Mutating a minibinder against a DUF2190 family protein

The target, a DUF2190 family protein from Phascolarctobacterium succinatutens: MAKENAIFRRNGDKMDYKCTAAVAPGDIIKLAGGLVGVAETGGLKDDIIALTMRGVFEVESTGAIAQGAAVYLTADGKVTATKGTNTFIGICWAAAGSSDTRALVAINVGVAPAAAG

The starting design, a 71-residue minibinder: SSRAEELAREILARLPPNYAETFVKIFGHLRRKLAGDGEKQRELERILEAWVASDDHAAGARELVRFANAQ

Structure prediction before any mutation:
């Protein structure tokens, strides 16, 4: 029997992920394809956990971030509007002021701005 | 040590379900891995004491994970 080339399986809201190191709940995990996932639970290395692949998350932030701006994840797990060497993870859902310590980020949406160099 | 177990019990009693399984796994792993290393056991106790004092489960879990990954 012939099969369609693309067959619907699931909405893609969650992904099973094999941990490469210990992970805490709420950790933002960088994936090889340029997407991120938010750990629903934690786990030890080699555990299979669920990553949430879409949604708006409240994340520790540094510096002002305008609504709709590209959002990047720092090495210490904070979000910022500054690209630098940080990883693109999505867009800012609502403006965060320079004195705010947390921001709302829609993950895995938007397009990473072109590299400056 | 019984100090670390006492602190762990106090933390676990206050954890939401999404943290509880993770905590049990990581704490158990550390107890086995740090057996015979008194300096590291005291460091674990300090991490757990800070967690109890702050009652900040997200920060506590992140610090425990950071410690586990350094071992």
């Amino acid at each position: 029997m012939a099969k369609e080339n693309a067959i619907f399986r699931r909405n893609g809201d969650k992904m099973d992920y094999k941990c490469t190191a210990a992970v805490a709940p709420g950790d933002i995990i960088k994936l090889a394809g340029g997407l991120v996932g938010v750990a629903e639970t934690g786990g030890l290395k080699d555990d299979i956990i669920a990553l949430t692949m879409r949604g708006v998350f409240e994340v520790e932030s540094t510096g002002a971030i305008a609504q709709g701006a590209a959002v990047y994840l720092t090495a210490d797990g904070k979000v910022t509007a500054t690209k630098g060497t940080n990883t693109f993870i999505g867009i800012c859902w609502a403006a965060a002021g320079s004195s705010d310590t947390r921001a709302l980020v829609a993950i895995n949406v938007g397009v990473a701005p072109a590299a400056a160099g | 040590s019984s100090r670390a177990e006492e602190l762990a019990r106090e933390i676990l009693a206050r954890l939401p379900p999404n943290y509880a399984e993770t905590f049990v796994k990581i704490f158990g792993h550390l107890r086995r891995k740090l057996a015979g290393d008194g300096e590291k056991q005291r460091e674990l106790e300090r991490i757990l004491e800070a967690w109890v004092a702050s009652d900040d489960h997200a920060a506590g879990a992140r610090e425990l994970v950071r410690f586990a990954n350094a071992q």

The site consists mainly of two target loops, A21 to P25 and E40 to L44, with acidic D27 and D47 on adjoining strands. The binder meets it with helices 2 and 4. Every structure and binding change here comes from computer prediction, with nothing measured in the lab. Each mutant is compared with the reference, the best design so far.

The first mutation is R62E, on helix 4, where the arginine forms a salt bridge with target E60. Computed binding goes down sharply, and the binder has no reliable placement. A likely reason is that glutamate turns an attraction between opposite charges into repulsion.

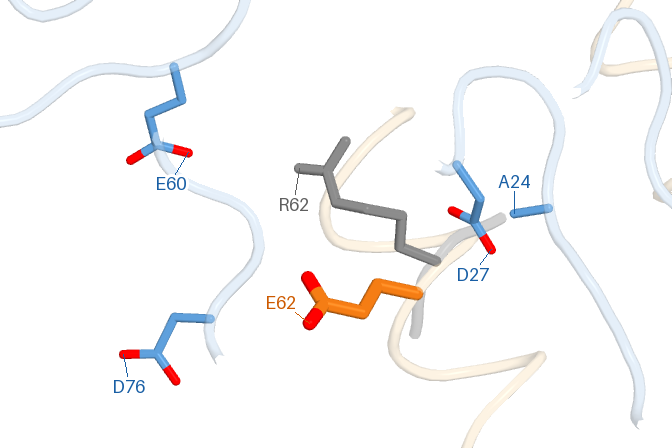
R62E, with the old side chain in gray, the new one in orange, and target A24, D27, E60 and D76 in blue. Only one of the repeated predictions is pictured each time, with dashes for its possible hydrogen bonds; the text goes by what most predictions agree on, which may be fewer bonds.

Y19K replaces a helix 2 tyrosine that rests against target P25. Predicted affinity is essentially unchanged, so the tyrosine stays. Lysine also leans on P25, suggesting that its hydrocarbon stem can stand in for the ring.

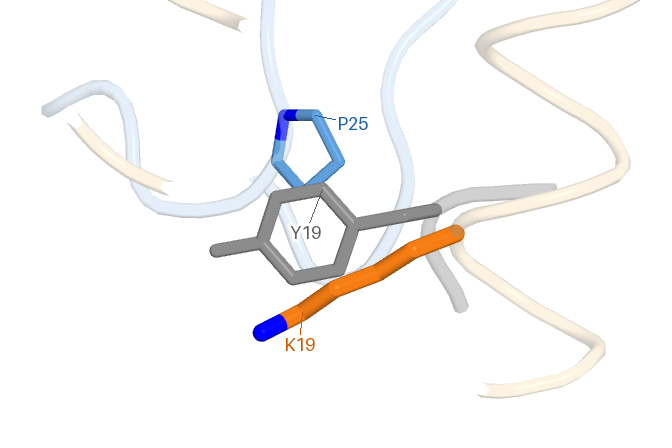
Y19K beside target P25.

N69L changes a helix 4 asparagine that touches target A22 and hydrogen-bonds to its backbone. The mutant is predicted to bind far worse, and its position becomes uncertain. Leucine is similar in size but has no polar group, which points to the lost hydrogen bond.

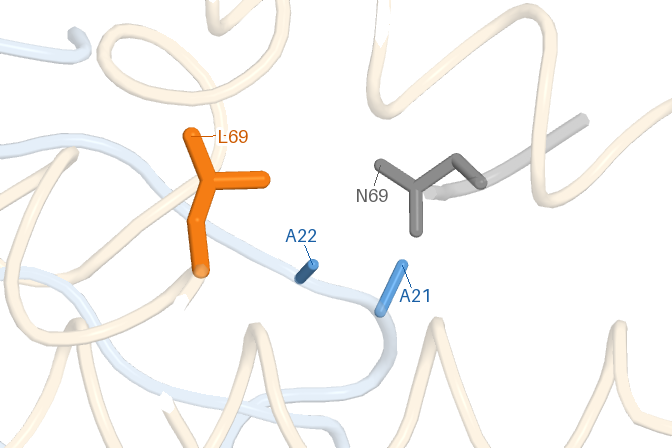
N69L, overlaid on the reference pose, with target A21 and A22.

G60Q alters a helix 4 glycine that has no consistent contact with the target. Computed binding goes up, and this mutant becomes the reference. Glutamine makes no lasting contact either, so the interface offers no explanation. It may steady the helix, since glycine is a poor helix former.

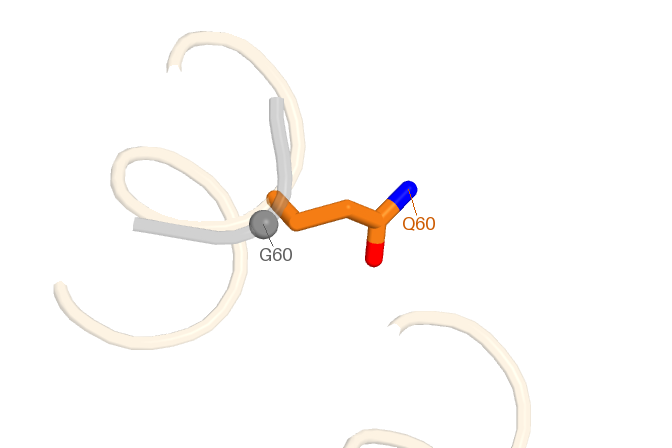
G60Q, with no target residue close enough to show.

V65R/N69W changes two helix 4 residues: the valine lying across target A22, V23 and A24, and the asparagine bonded to A22. Predicted affinity falls steeply, leaving no trustworthy pose. Both replacements are bulky and may crowd the loop, but their effects cannot be separated here.

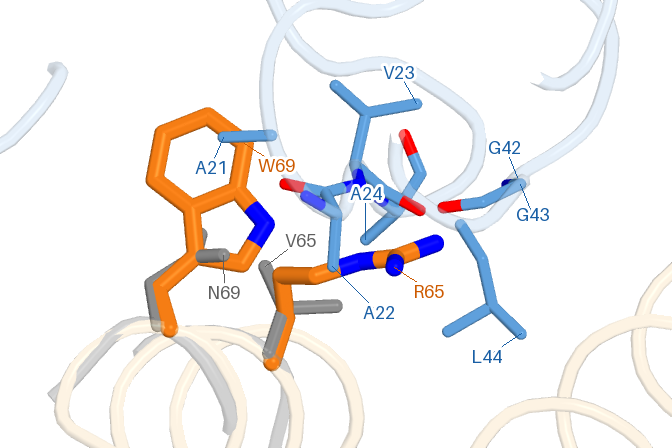
V65R/N69W, overlaid on the reference pose, with target A21 to A24 and G42 to L44.

H29N/R62L replaces a helix 2 histidine that touches target L44, along with the arginine paired with target E60. The result is much weaker computed binding and no clear docking arrangement. Losing the histidine's packing, the arginine's charge or both could be responsible.

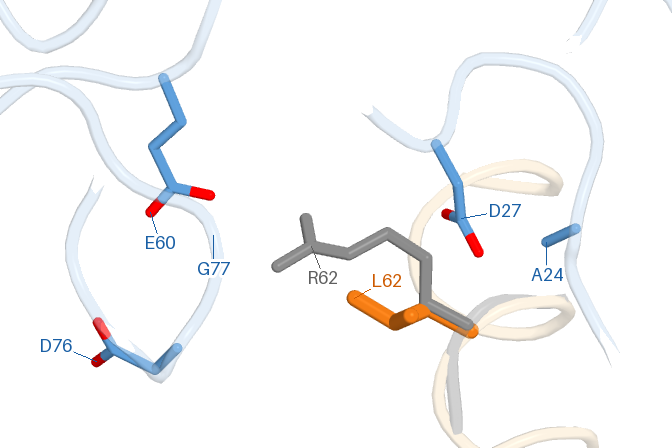
R62L from H29N/R62L, overlaid on the reference pose, with target A24, D27, E60 and D76.

K25F swaps out a helix 2 lysine that lies against target L44 and forms a salt bridge with target D47. This mutant is predicted to bind much worse and cannot be placed with confidence. Phenylalanine could in principle pack against a leucine, but it cannot pair with an aspartate, so the missing charge is a plausible cause.

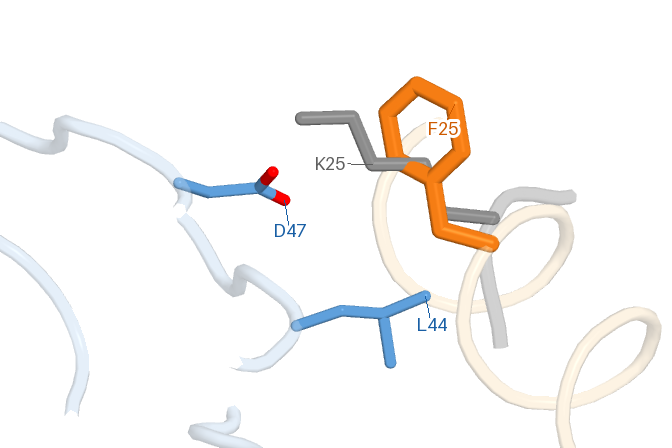
K25F near target L44 and D47.

V65I/N69K slightly enlarges the valine over target A22 to A24 and replaces the asparagine bonded to A22. Computed binding drops a long way, and the pose is unresolved. Lysine may fit the backbone less neatly than asparagine does, though isoleucine could also contribute.

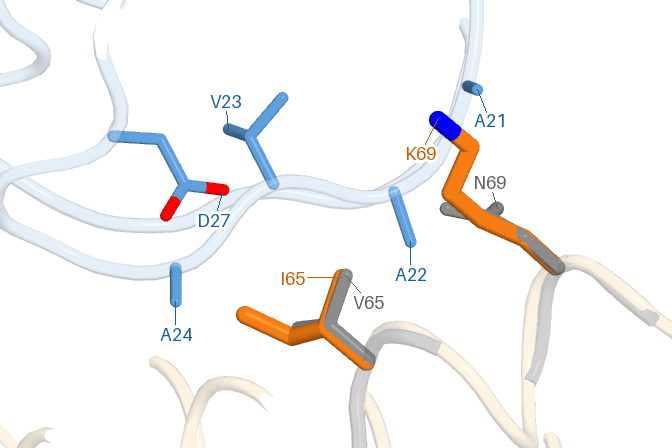
V65I/N69K, overlaid on the reference pose, with target A21 to A24 and D27.

N69W, now on its own, removes the amide that bonds to target A22. Predicted affinity falls heavily, with no dependable structure of the complex. This mutation is therefore damaging even with binder V65 intact, probably because the large ring cannot reproduce asparagine's bonding geometry.

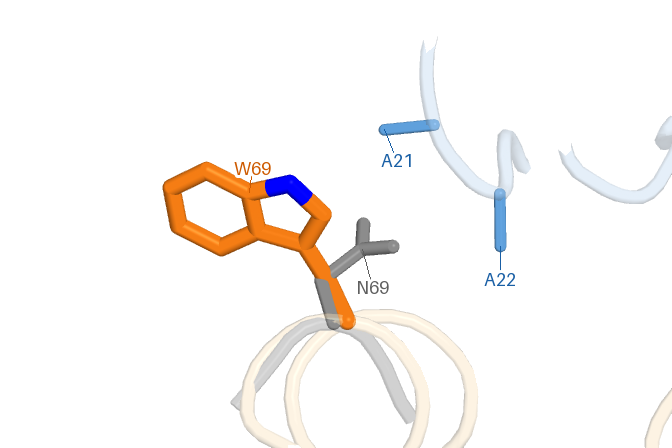
N69W, overlaid on the reference pose, with target A21 and A22.

K25Y puts tyrosine in place of the lysine that contacts target L44 and D47. Computed binding goes down sharply, and where the binder sits is unclear. Adding a hydroxyl to the ring does not appear to replace a flexible, positively charged side chain.

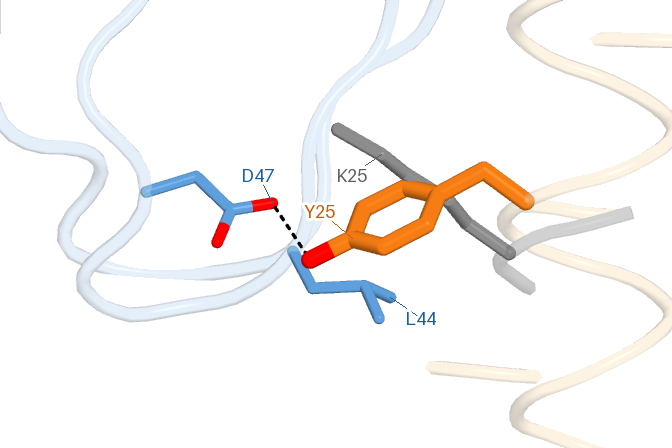
K25Y near target L44 and D47.

V65Y changes only the valine covering target A22, V23 and A24. The mutant is predicted to bind far worse and has no convincing pose. These small target residues probably let the helix come close, leaving little room for an aromatic ring.

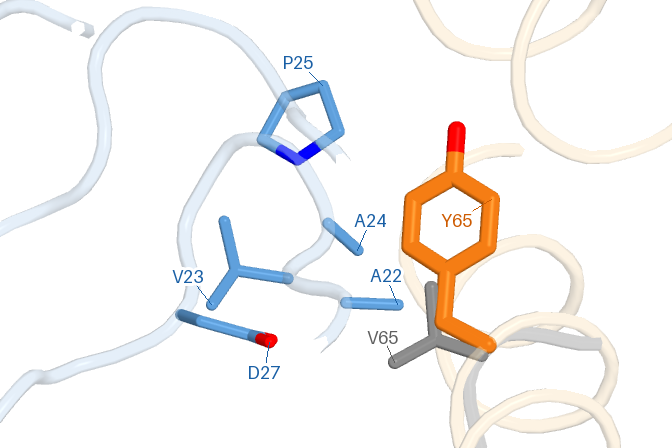
V65Y with target A22 to P25 and D27.

R62Q exchanges the arginine paired with target E60 for a neutral, polar residue. Predicted affinity falls, and the arginine is kept. Glutamine hydrogen-bonds to target D27, which may partly offset the lost salt bridge. The predictions suggest that this acidic area prefers a positive residue to a neutral one and suits a negative one least.

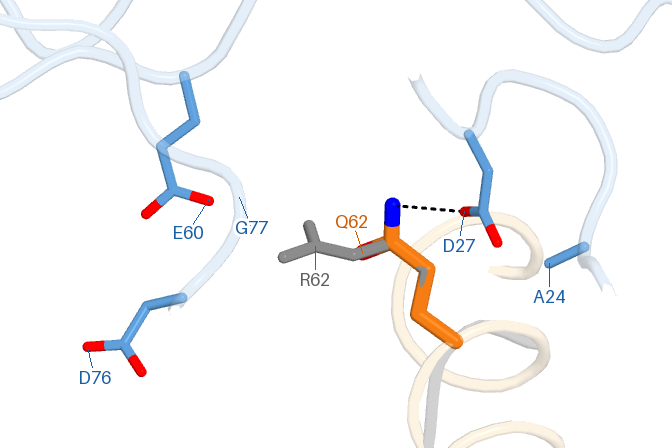
R62Q with target A24, D27, E60 and D76.

V65L/N69H again replaces the valine over target A22 to A24 and the asparagine bonded to A22. A large loss of computed binding follows, with no reliable contacts to inspect. Keeping one residue hydrophobic and the other polar is not enough, so shape probably matters at one or both positions.

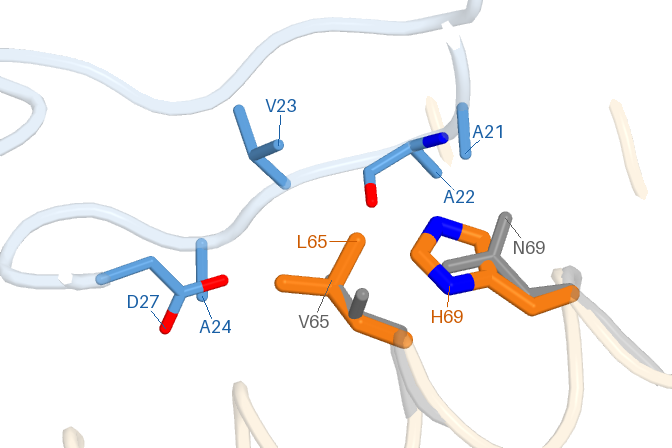
V65L/N69H, overlaid on the reference pose, with target A21 to A24 and D27.

A68L enlarges a helix 4 alanine that makes no regular contact with the target. Predicted affinity rises, and A68L joins G60Q in the reference. The leucine reaches target A22, likely adding hydrophobic contact beside binder V65 and N69.

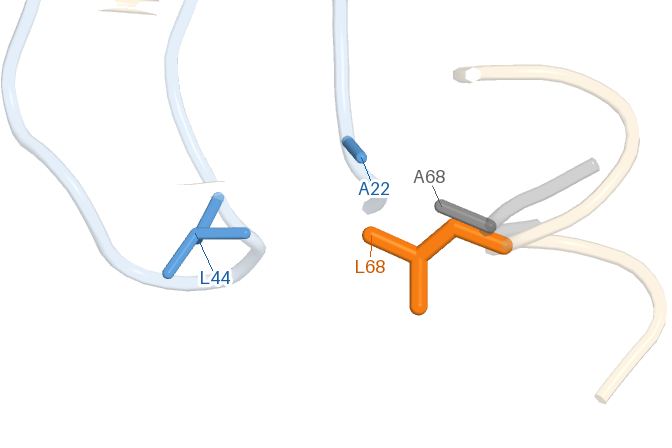
A68L with target A22 and L44.

I26V/A61M shortens a helix 2 isoleucine that grazes target V23 and L44, and lengthens a helix 4 alanine that just reaches target A24. The mutant is predicted to bind better, and both mutations are carried forward. Methionine now sits against A24, while valine only brushes L44. The fuller packing could explain the gain, but neither mutation is tested alone.

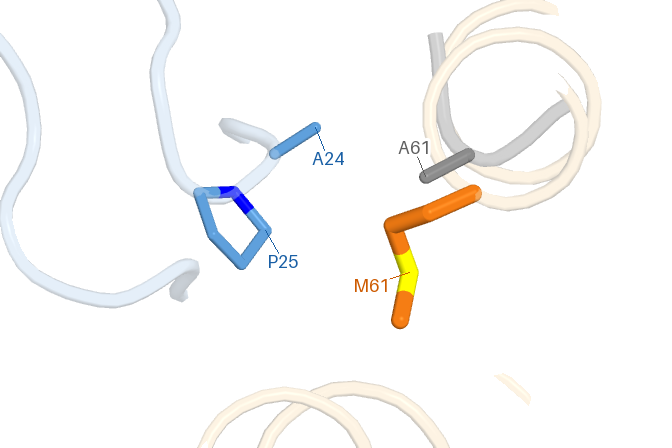
A61M from I26V/A61M, with target A24 and P25.

W51F replaces a helix 3 tryptophan with no persistent target contact. Computed binding goes up, and the mutation enters the reference. Phenylalanine has no such contact either, so the cause is unclear, though it might adjust how the binder's own helices fit together.

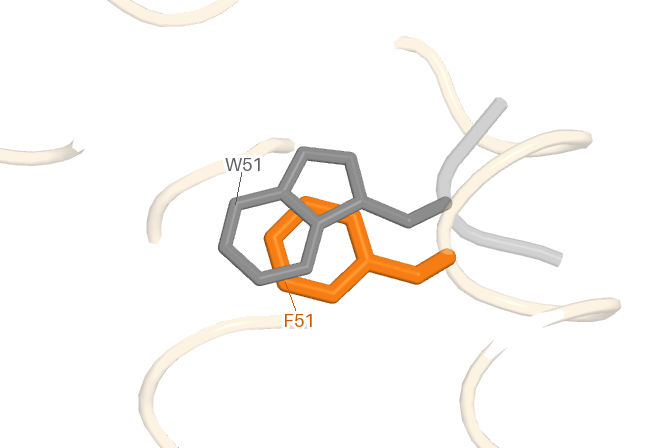
W51F, with no target residue close enough to show.

The best design overall carries I26V/W51F/G60Q/A61M/A68L. It is predicted to bind far better than the start, with a confidently modelled interface.

Its sequence: SSRAEELAREILARLPPNYAETFVKVFGHLRRKLAGDGEKQRELERILEAFVASDDHAAQMRELVRFLNAQ

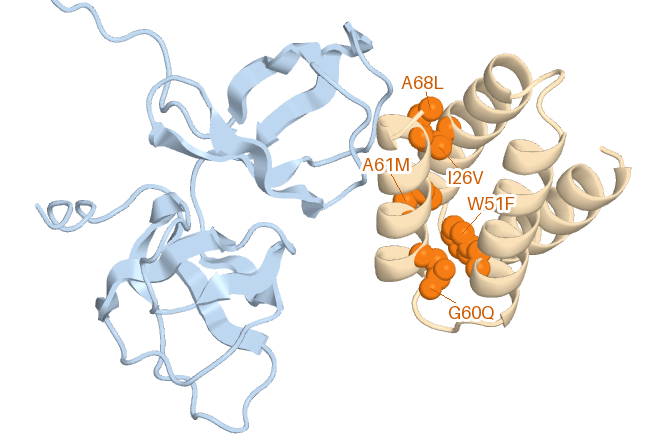
The whole final complex, with the target in pale blue, the binder in pale orange and the mutated side chains as orange spheres.

For this target, the predictions favor a binder that combines close packing on both loops with hydrogen bonds to their backbone. On helix 2, binder N18 bonds to the backbone of target E40 and touches T41, while binder T22 bonds to the backbone of target G42 and rests on P25. Binder Y19 also covers that proline, where lysine does about as well. Binder K25 and H29 meet target L44, and position 25 appears to need a positive charge for target D47.

On helix 4, they favor a compact valine at binder position 65 over target A22 to A24, asparagine at 69 for the A22 backbone, and leucine at 68 alongside. Arginine is the best residue tried at 62, although its salt bridge is not among the final design's main contacts. Q60, F51 and the V26/M61 pair in the binder are also worth keeping.

The changes to avoid are aromatic rings at binder positions 25 and 65, replacement of N69, and a negative charge at 62. Every gain in computed binding comes from positions that at first touch the target lightly or have no steady contact with it.